The target, a PilZ domain-containing protein from Sphingobium: MTQEAPRIAPDMPRQRRETARDLVDFPTSIERGDTRLDVRLIDVSARGFHARCSDARFVRGEAVSVWLPQCGLVQARVMWGLRGCFGAQFMVPIDARTYPDILATLRGPAPANKAQGALPD

The starting binder, a 79-residue miniprotein: NPYPELDKMNPEEGLQLIFTYGMSADIETAEDMRNAIEKVRYKLKNKPKYKYLMERPEVKAVVEEGLKELEEQLREMEQ

The predicted pose of the binder on its target:
């Protein structure tokens, strides 16, 4: 019979980490003030995104809007920034029922959908 | 050379490679930032691919500056 109490916290298994993020590679754009910038989304979740944006620097707290499929321009706030990349949190999390469809679009179908219809070629 | 593709990266690409998986969309709190910085530092110390990349002085310089910038942002979050 093992003792129940001691195994609670300090070496918690690494399963079910607090962040769930989905890797993507999706070119899109953001708006910051009056400026439109091309970015590439690197990862997303229902709560935010991480993007690359060459030759740009973002400051924590800045308001940005990102274009997402199905949603249009979605408001977000920069949470961290480095030269060439930043992370932002959506002002309103994406609805959990809608998020999977958005993610599927961001990931796109496999390129060679030569189709089951086979070879017109 | 086990990582020939890394020799072709400019320093900014190296920085982005290293920080892609250490940073995430879900960094909200100072604790999240501390954990992210710790994960990056762990990878730089322990992952062979990243250790190889850091042998290039120009890459190391931009990565260390990036870590410094994140630590400054962490200090601001803690205020």
């Amino acid at each position: 019979m093992t003792q129940e109490a001691p195994r609670i916290a300090p070496d918690m298994p690494r399963q079910r980490r607090e962040t769930a993020r989905d890797l993507v590679d999706f070119p899109t754009s953001i708006e910051r003030g009056d400026t439109r910038l091309d970015v590439r989304l690197i990862d997303v979740s229902a709560r935010g995104f991480h993007a690359r944006c060459s030759d740009a620097r973002f400051v924590r707290g800045e308001a940005v809007s990102v274009w997402l499929p199905q949603c249009g321009l979605v408001q977000a706030r920069v949470m961290w920034g480095l030269r060439g990349c930043f992370g932002a949190q959506f002002m309103v999390p994406i609805d959990a029922r809608t998020y999977p469809d958005i993610l599927a679009t961001l990931r796109g179908p496999a390129p060679a959908n030569k189709a089951q219809g086979a070879l017109p070629d | 050379n086990p990582y020939p593709e890394l020799d072709k990266m400019n320093p900014e690409e190296g920085l982005q490679l290293i920080f892609t998986y250490g940073m995430s969309a879900d960094i909200e709190t100072a604790e999240d930032m501390r954990n992210a910085i710790e994960k990056v530092r762990y990878k730089l110390k322990n992952k062979p691919k990243y250790k190889y990349l850091m042998e290039r002085p120009e890459v190391k310089a931009v990565v260390e500056e990036g870590l410094k910038e994140l630590e400054e942002q962490l200090r601001e979050m803690e205020q």

The site lay across the target's strands and adjoining loops, where nonpolar Ile42, Trp80 and Leu82 sat among arginines such as Arg21, Arg47 and Arg52. The binder met it with helix 2, the loop that follows, and helix 5. Nothing here was measured: the structures were predicted, and each shift in binding reflects how a model rated that variant's interface.

## Design 1: position 26

The change p.Asp26Glu left computed binding about level. In the binder's loop, both Asp26 and the longer Glu26 hydrogen-bonded to target Ser45, so the extra reach found no new partner. The parent sequence, meaning the best so far, was kept.

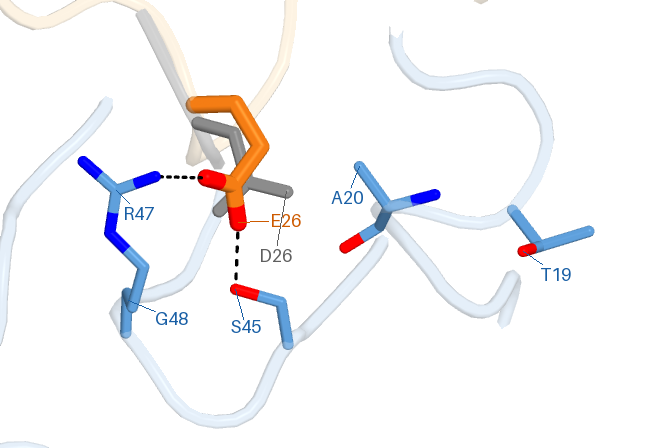
The p.Asp26Glu change near target Ser45 and Arg47, with the old side chain gray, the new one orange and target residues blue. The close-ups each come from a single predicted structure, whose polar contacts are dashed; the text counts only contacts that most of the models share.

## Design 2: position 26

With p.Asp26Tyr, predicted binding again held steady. The ring traded the Ser45 hydrogen bond for packing against target Thr19, Ser45 and Arg47, while binder Asp32 gained a salt bridge to target Arg17. Gains and losses may have balanced, and Asp26 stayed.

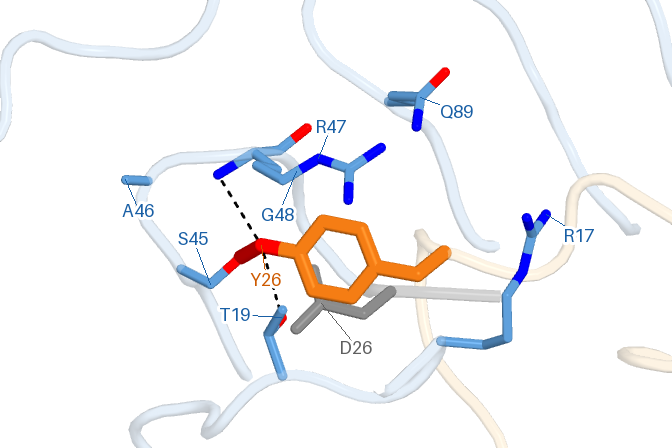
The p.Asp26Tyr change with target Arg17, Thr19, Ser45 and Arg47.

## Design 3: position 21

Removing a hydroxyl from helix 2 through p.Tyr21Phe made little predicted difference. Tyr21 had rested against target Leu23 and made a backbone hydrogen bond to target Arg21, whereas Phe21 had no consistent partner. Those contacts seemed dispensable, but the change was not kept.

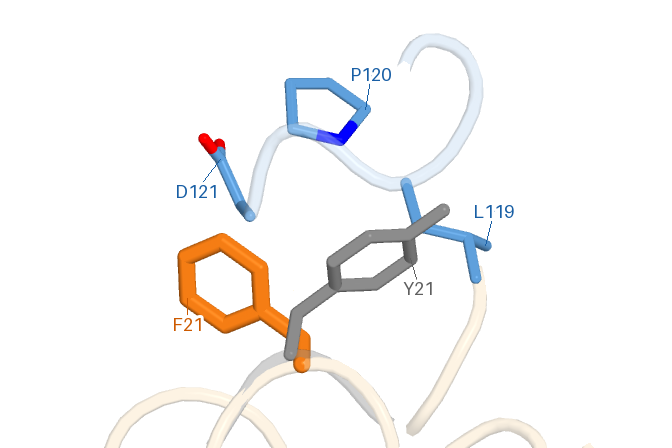
The p.Tyr21Phe change with target Leu119, Pro120 and Asp121, the old binder overlaid on the new pose.

## Design 4: positions 23, 28, 35 and 69

Together, p.Met23Tyr, p.Glu28Gln, p.Asn35His and p.Glu69Lys sent computed binding sharply down and were discarded. The model could not place this binder reliably.

In the parent sequence, loop residue Met23 had lain against target Trp80, while Glu28 in the loop and Glu69 in helix 5 formed salt bridges to target Arg47 and Arg57. Asn35 in helix 3 had no lasting contact. Removing two acids and adding a lysine plausibly suited this arginine-rich surface poorly, though no single change could be blamed.

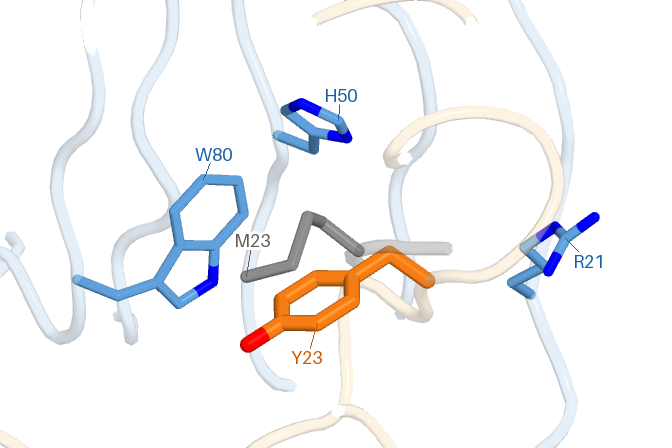
The p.Met23Tyr change with target Arg21, His50 and Trp80.

## Design 5: position 33

Predicted binding was weaker with p.Met33Ser in helix 3. Met33 had only grazed target Trp80; serine lost that touch, while binder Gln16 gained packing on target Cys85. These small differences hardly explained the drop, so perhaps methionine's nonpolar bulk supported the binder's own fold. Met33 stayed.

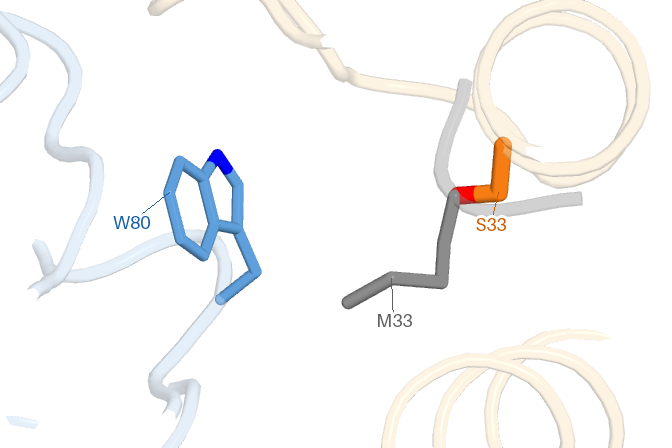
The p.Met33Ser change beside target Trp80.

## Design 6: position 19

The helix 2 change p.Phe19Gln was expected neither to help nor to hurt. Glutamine preserved phenylalanine's packing against target Leu82 and also reached Cys85, while binder Ala25 picked up target Val44. An aromatic ring appeared optional here, and the parent sequence stood.

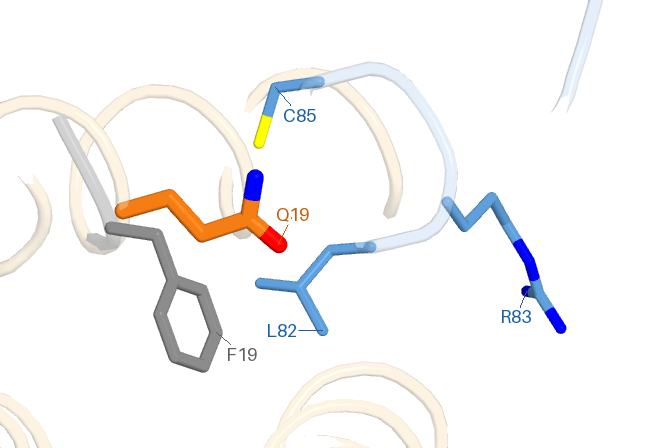
The p.Phe19Gln change with target Leu82, Arg83 and Cys85.

## Design 7: positions 16, 19, 24 and 33

Combining p.Gln16Trp, p.Phe19Met, p.Ser24Tyr and p.Met33Trp lowered computed binding, so none was kept. In helix 2, Trp16 lay against target Arg52 and Cys85 without glutamine's hydrogen bonds to Arg52 and the Gly84 backbone, and Met19 still met target Leu82. In the loop, Tyr24 exchanged a backbone hydrogen bond to target Trp80 for a hydrogen bond to Glu18.

Binder Trp33 now pressed on target Trp80, binder Ile27 lost it, and the pose shifted. The added bulk may have displaced the binder, but the four effects could not be separated.

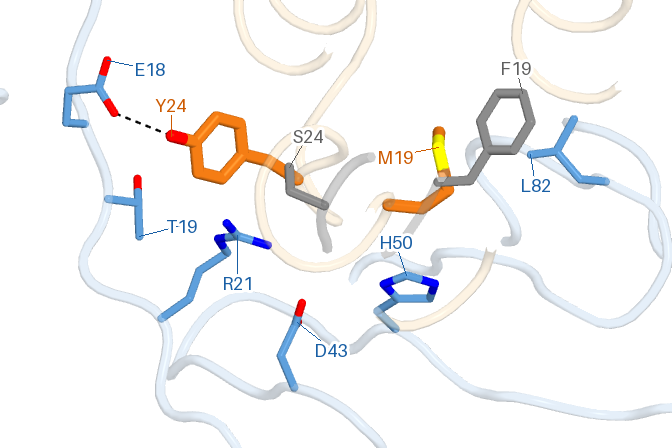
The p.Ser24Tyr and p.Phe19Met changes with target Glu18, Arg21 and Leu82.

## Design 8: positions 23, 28, 69 and 70

With p.Met23Arg, p.Glu28Met, p.Glu69Pro and p.Leu70Phe, predicted binding was much weaker, and the set was dropped. No dependable arrangement emerged. The changes removed the acids paired with target Arg47 and Arg57 and replaced residues resting on target Trp80 and Leu82. Charge repulsion or a proline distorting helix 5 could have contributed.

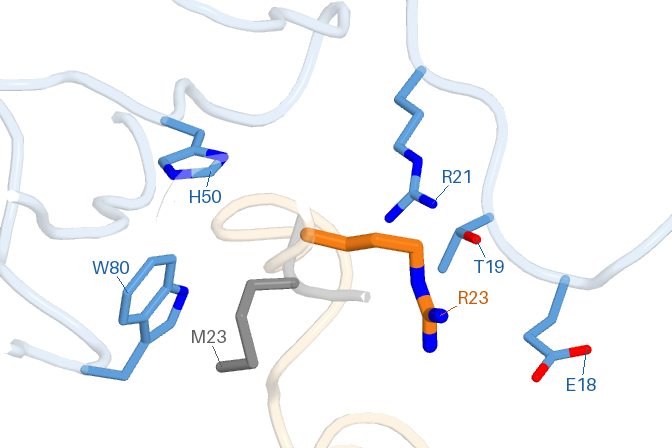
The p.Met23Arg change, overlaid on the earlier pose, with target Arg21, His50 and Trp80.

## Design 9: position 33

Computed binding scarcely moved with p.Met33Ile, which was not adopted. The faint touch on target Trp80 vanished, binder Glu12 gained a hydrogen bond to target Ser54, and binder Met23 lost its backbone bond to target Arg21. Since both isoleucine and serine lost Trp80, nonpolar character probably mattered more here than that contact.

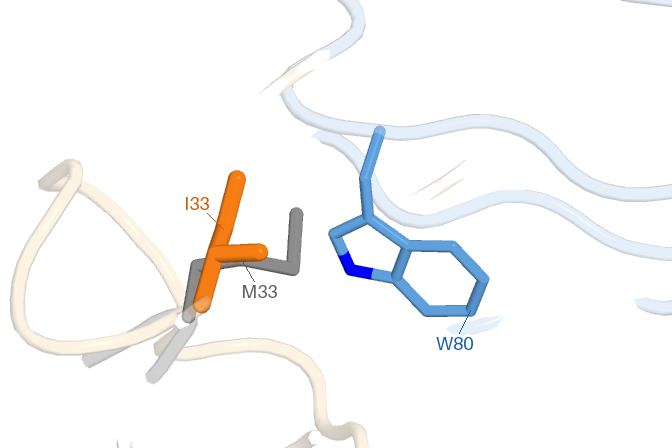
The p.Met33Ile change beside target Trp80.

## Design 10: position 70

The change p.Leu70Asn in helix 5 was expected to hurt. Leucine had packed against target Leu82, which the polar asparagine only brushed. Binder Val62 gained contact with target Arg83, but binder Met23 lost its backbone bond to target Arg21. Target Leu82 seemed to prefer a nonpolar partner at this position, and Leu70 remained.

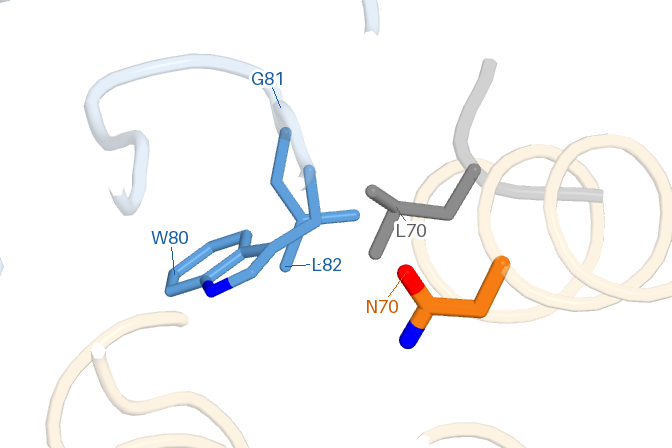
The p.Leu70Asn change with target Trp80, Gly81 and Leu82.

## Design 11: positions 23, 25, 26 and 70

The set p.Met23Val, p.Ala25Asn, p.Asp26Thr and p.Leu70Glu brought computed binding far down and was rejected. Its placement was too uncertain to read new contacts. In the parent's loop, Met23 had met target Trp80, Ala25 target Asp43, Gly48 and Phe49, and Asp26 target Ser45. Disturbing that loop, or putting a charge beside target Leu82, may have been responsible.

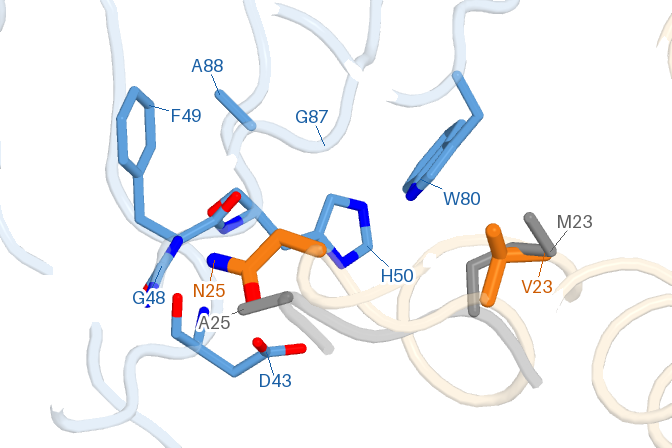
The p.Ala25Asn and p.Met23Val changes, overlaid on the earlier pose, with target Asp43, Gly48, Phe49 and Trp80.

## Design 12: position 62

Predicted binding was stronger with p.Val62Leu, and this design became the parent sequence. In helix 5, valine and the larger leucine both merely skimmed target Arg83, so local contacts did not explain the gain. Elsewhere, binder Lys39 formed a salt bridge with target Glu18, possibly through a subtle adjustment of the helices.

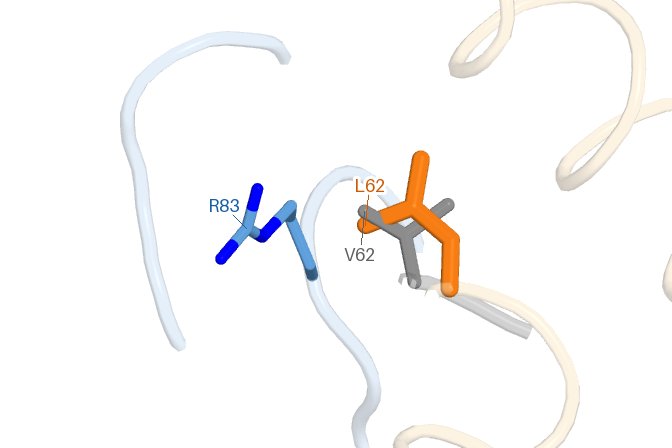
The p.Val62Leu change beside target Arg83.

## Design 13: position 25

Computed binding went down with the loop change p.Ala25Pro, which was set aside. In the new parent sequence, Ala25 lightly touched target Arg21, Gly48, Phe49 and Ala88; proline sat more firmly on Gly48 and Phe49. Binder Asp32 and Leu62 engaged target Arg17 and Arg83, but binder Thr20 lost target Ile42. Proline restricts the backbone, which may have been awkward among these neighbors.

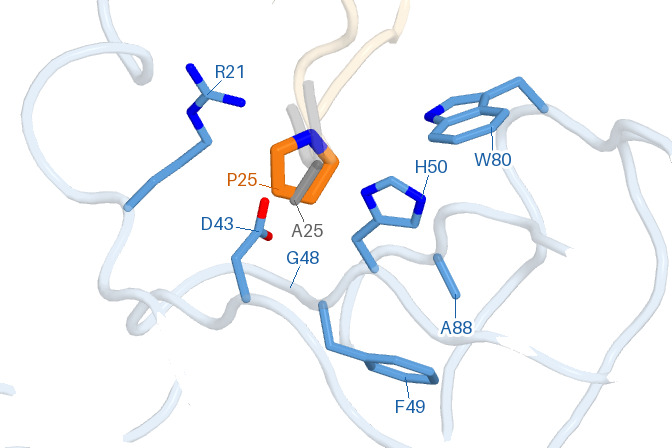
The p.Ala25Pro change with target Arg21, Gly48, Phe49 and Ala88.

## Design 14: positions 21, 25, 26 and 73

Together, p.Tyr21Thr, p.Ala25Pro, p.Asp26Glu and p.Gln73Met made predicted binding much stronger, and all four entered the parent sequence. In a shifted pose, Pro25 nestled against target Arg21, Gly48, Phe49, His50, Gly87 and Ala88. Where Asp26 had bonded to target Ser45 and leaned on Arg47, Glu26 formed a salt bridge with Arg47, hydrogen-bonded to the target's Thr19 backbone and lay against its Glu18.

Binder Thr21 grazed target Arg21, whereas the parent's tyrosine had no stable contact. Met73 in helix 5 gave up a hydrogen bond to the backbone of target Gly81 for light contact with Trp80 and Gly81. Binder Glu12, Gln16 and Glu69 gained target Ser54, Cys85 and Leu82, respectively, while binder Ile27 and Lys39 lost target Trp80 and Glu18.

Alone, Pro25 had lowered computed binding, and Glu26 had been neutral in the starting binder. The changes therefore seemed to depend on their context, and none could take sole credit.

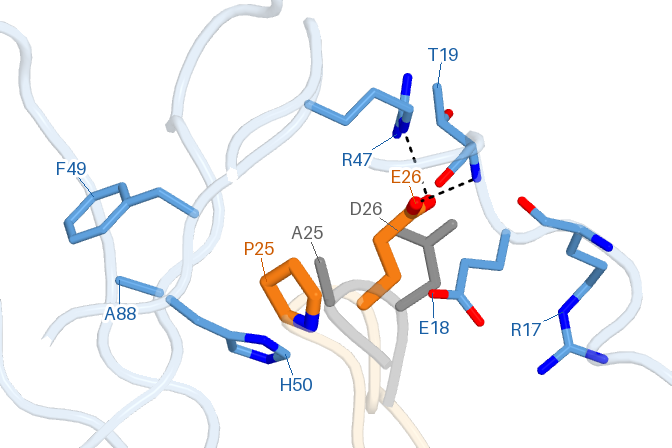
The p.Ala25Pro and p.Asp26Glu changes with target Thr19, Arg47, Phe49 and His50, the old binder overlaid on the new pose.

## Design 15: position 13

Shortening a helix 2 acid through p.Glu13Asp left predicted binding essentially unchanged. Both acids formed a salt bridge with target Arg52, suggesting that either length sufficed. Binder Leu15 gained target Leu82, while binder Glu12 lost its bond to target Ser54. Glu13 was retained.

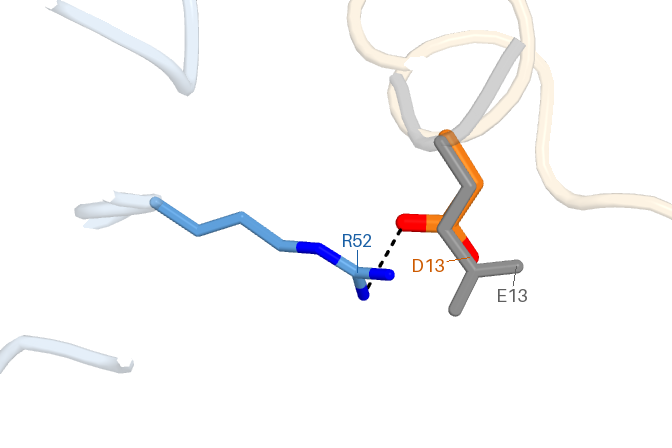
The p.Glu13Asp change beside target Arg52.

## Design 16: position 16

Computed binding went up with p.Gln16Ile in helix 2, and the change was kept. In this parent, Gln16 had packed against target Ile42, Arg52 and Cys85 without its original hydrogen bonds. Isoleucine packed against target Arg52, Gly84 and Cys85, although binder Thr20 lost target Ile42. A compact nonpolar side chain probably suited a spot where the amide no longer bonded to the target.

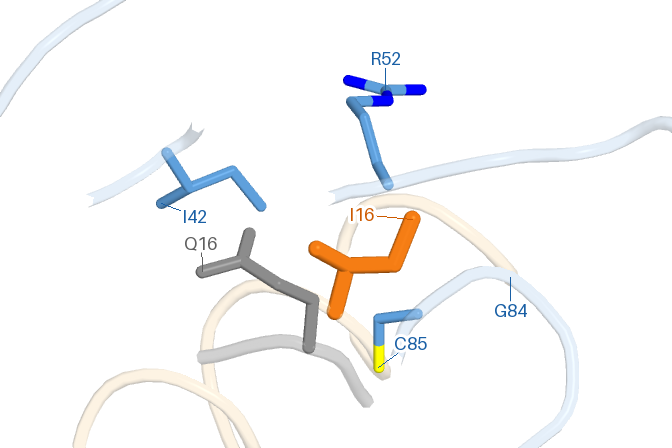
The p.Gln16Ile change with target Ile42, Arg52, Gly84 and Cys85.

## The final binder and its lessons

Design 16 was the best overall, with far stronger predicted binding than the start and a confidently modelled interface. It carried p.Gln16Ile, p.Tyr21Thr, p.Ala25Pro, p.Asp26Glu, p.Val62Leu and p.Gln73Met.

Its sequence: NPYPELDKMNPEEGLILIFTTGMSPEIETAEDMRNAIEKVRYKLKNKPKYKYLMERPEVKALVEEGLKELEEMLREMEQ

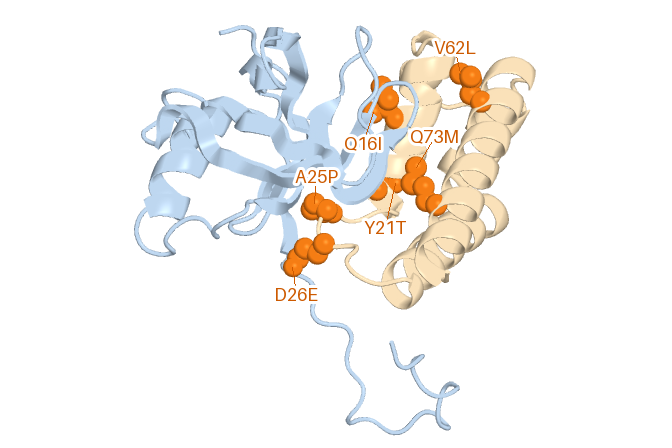
The final complex, with the target pale blue, the binder pale orange and side chains that differ from the start as orange spheres.

The predictions favored a nonpolar center ringed by acids. Binder Phe19, Met23, Ile27, Leu70 and Met73 covered target Trp80 and Leu82, with compact Ile16 against target Cys85. Binder glutamates 12, 13, 26, 31 and 69 paired with target Arg83, Arg52, Arg47, Arg14 and Arg57, respectively. In the binder's loop, Pro25 fitted against the target's strands, but was favored only in the company of Thr21, Glu26 and Met73. Leucine was preferred to valine at binder position 62.

The predictions disfavored small polar residues at binder positions 33 and 70, and the set that added several bulky aromatics at once. Every design that replaced Met23 suffered a steep fall in computed binding, although each also removed an interface acid and made other changes, so keeping both that methionine and those acids appeared the safer course.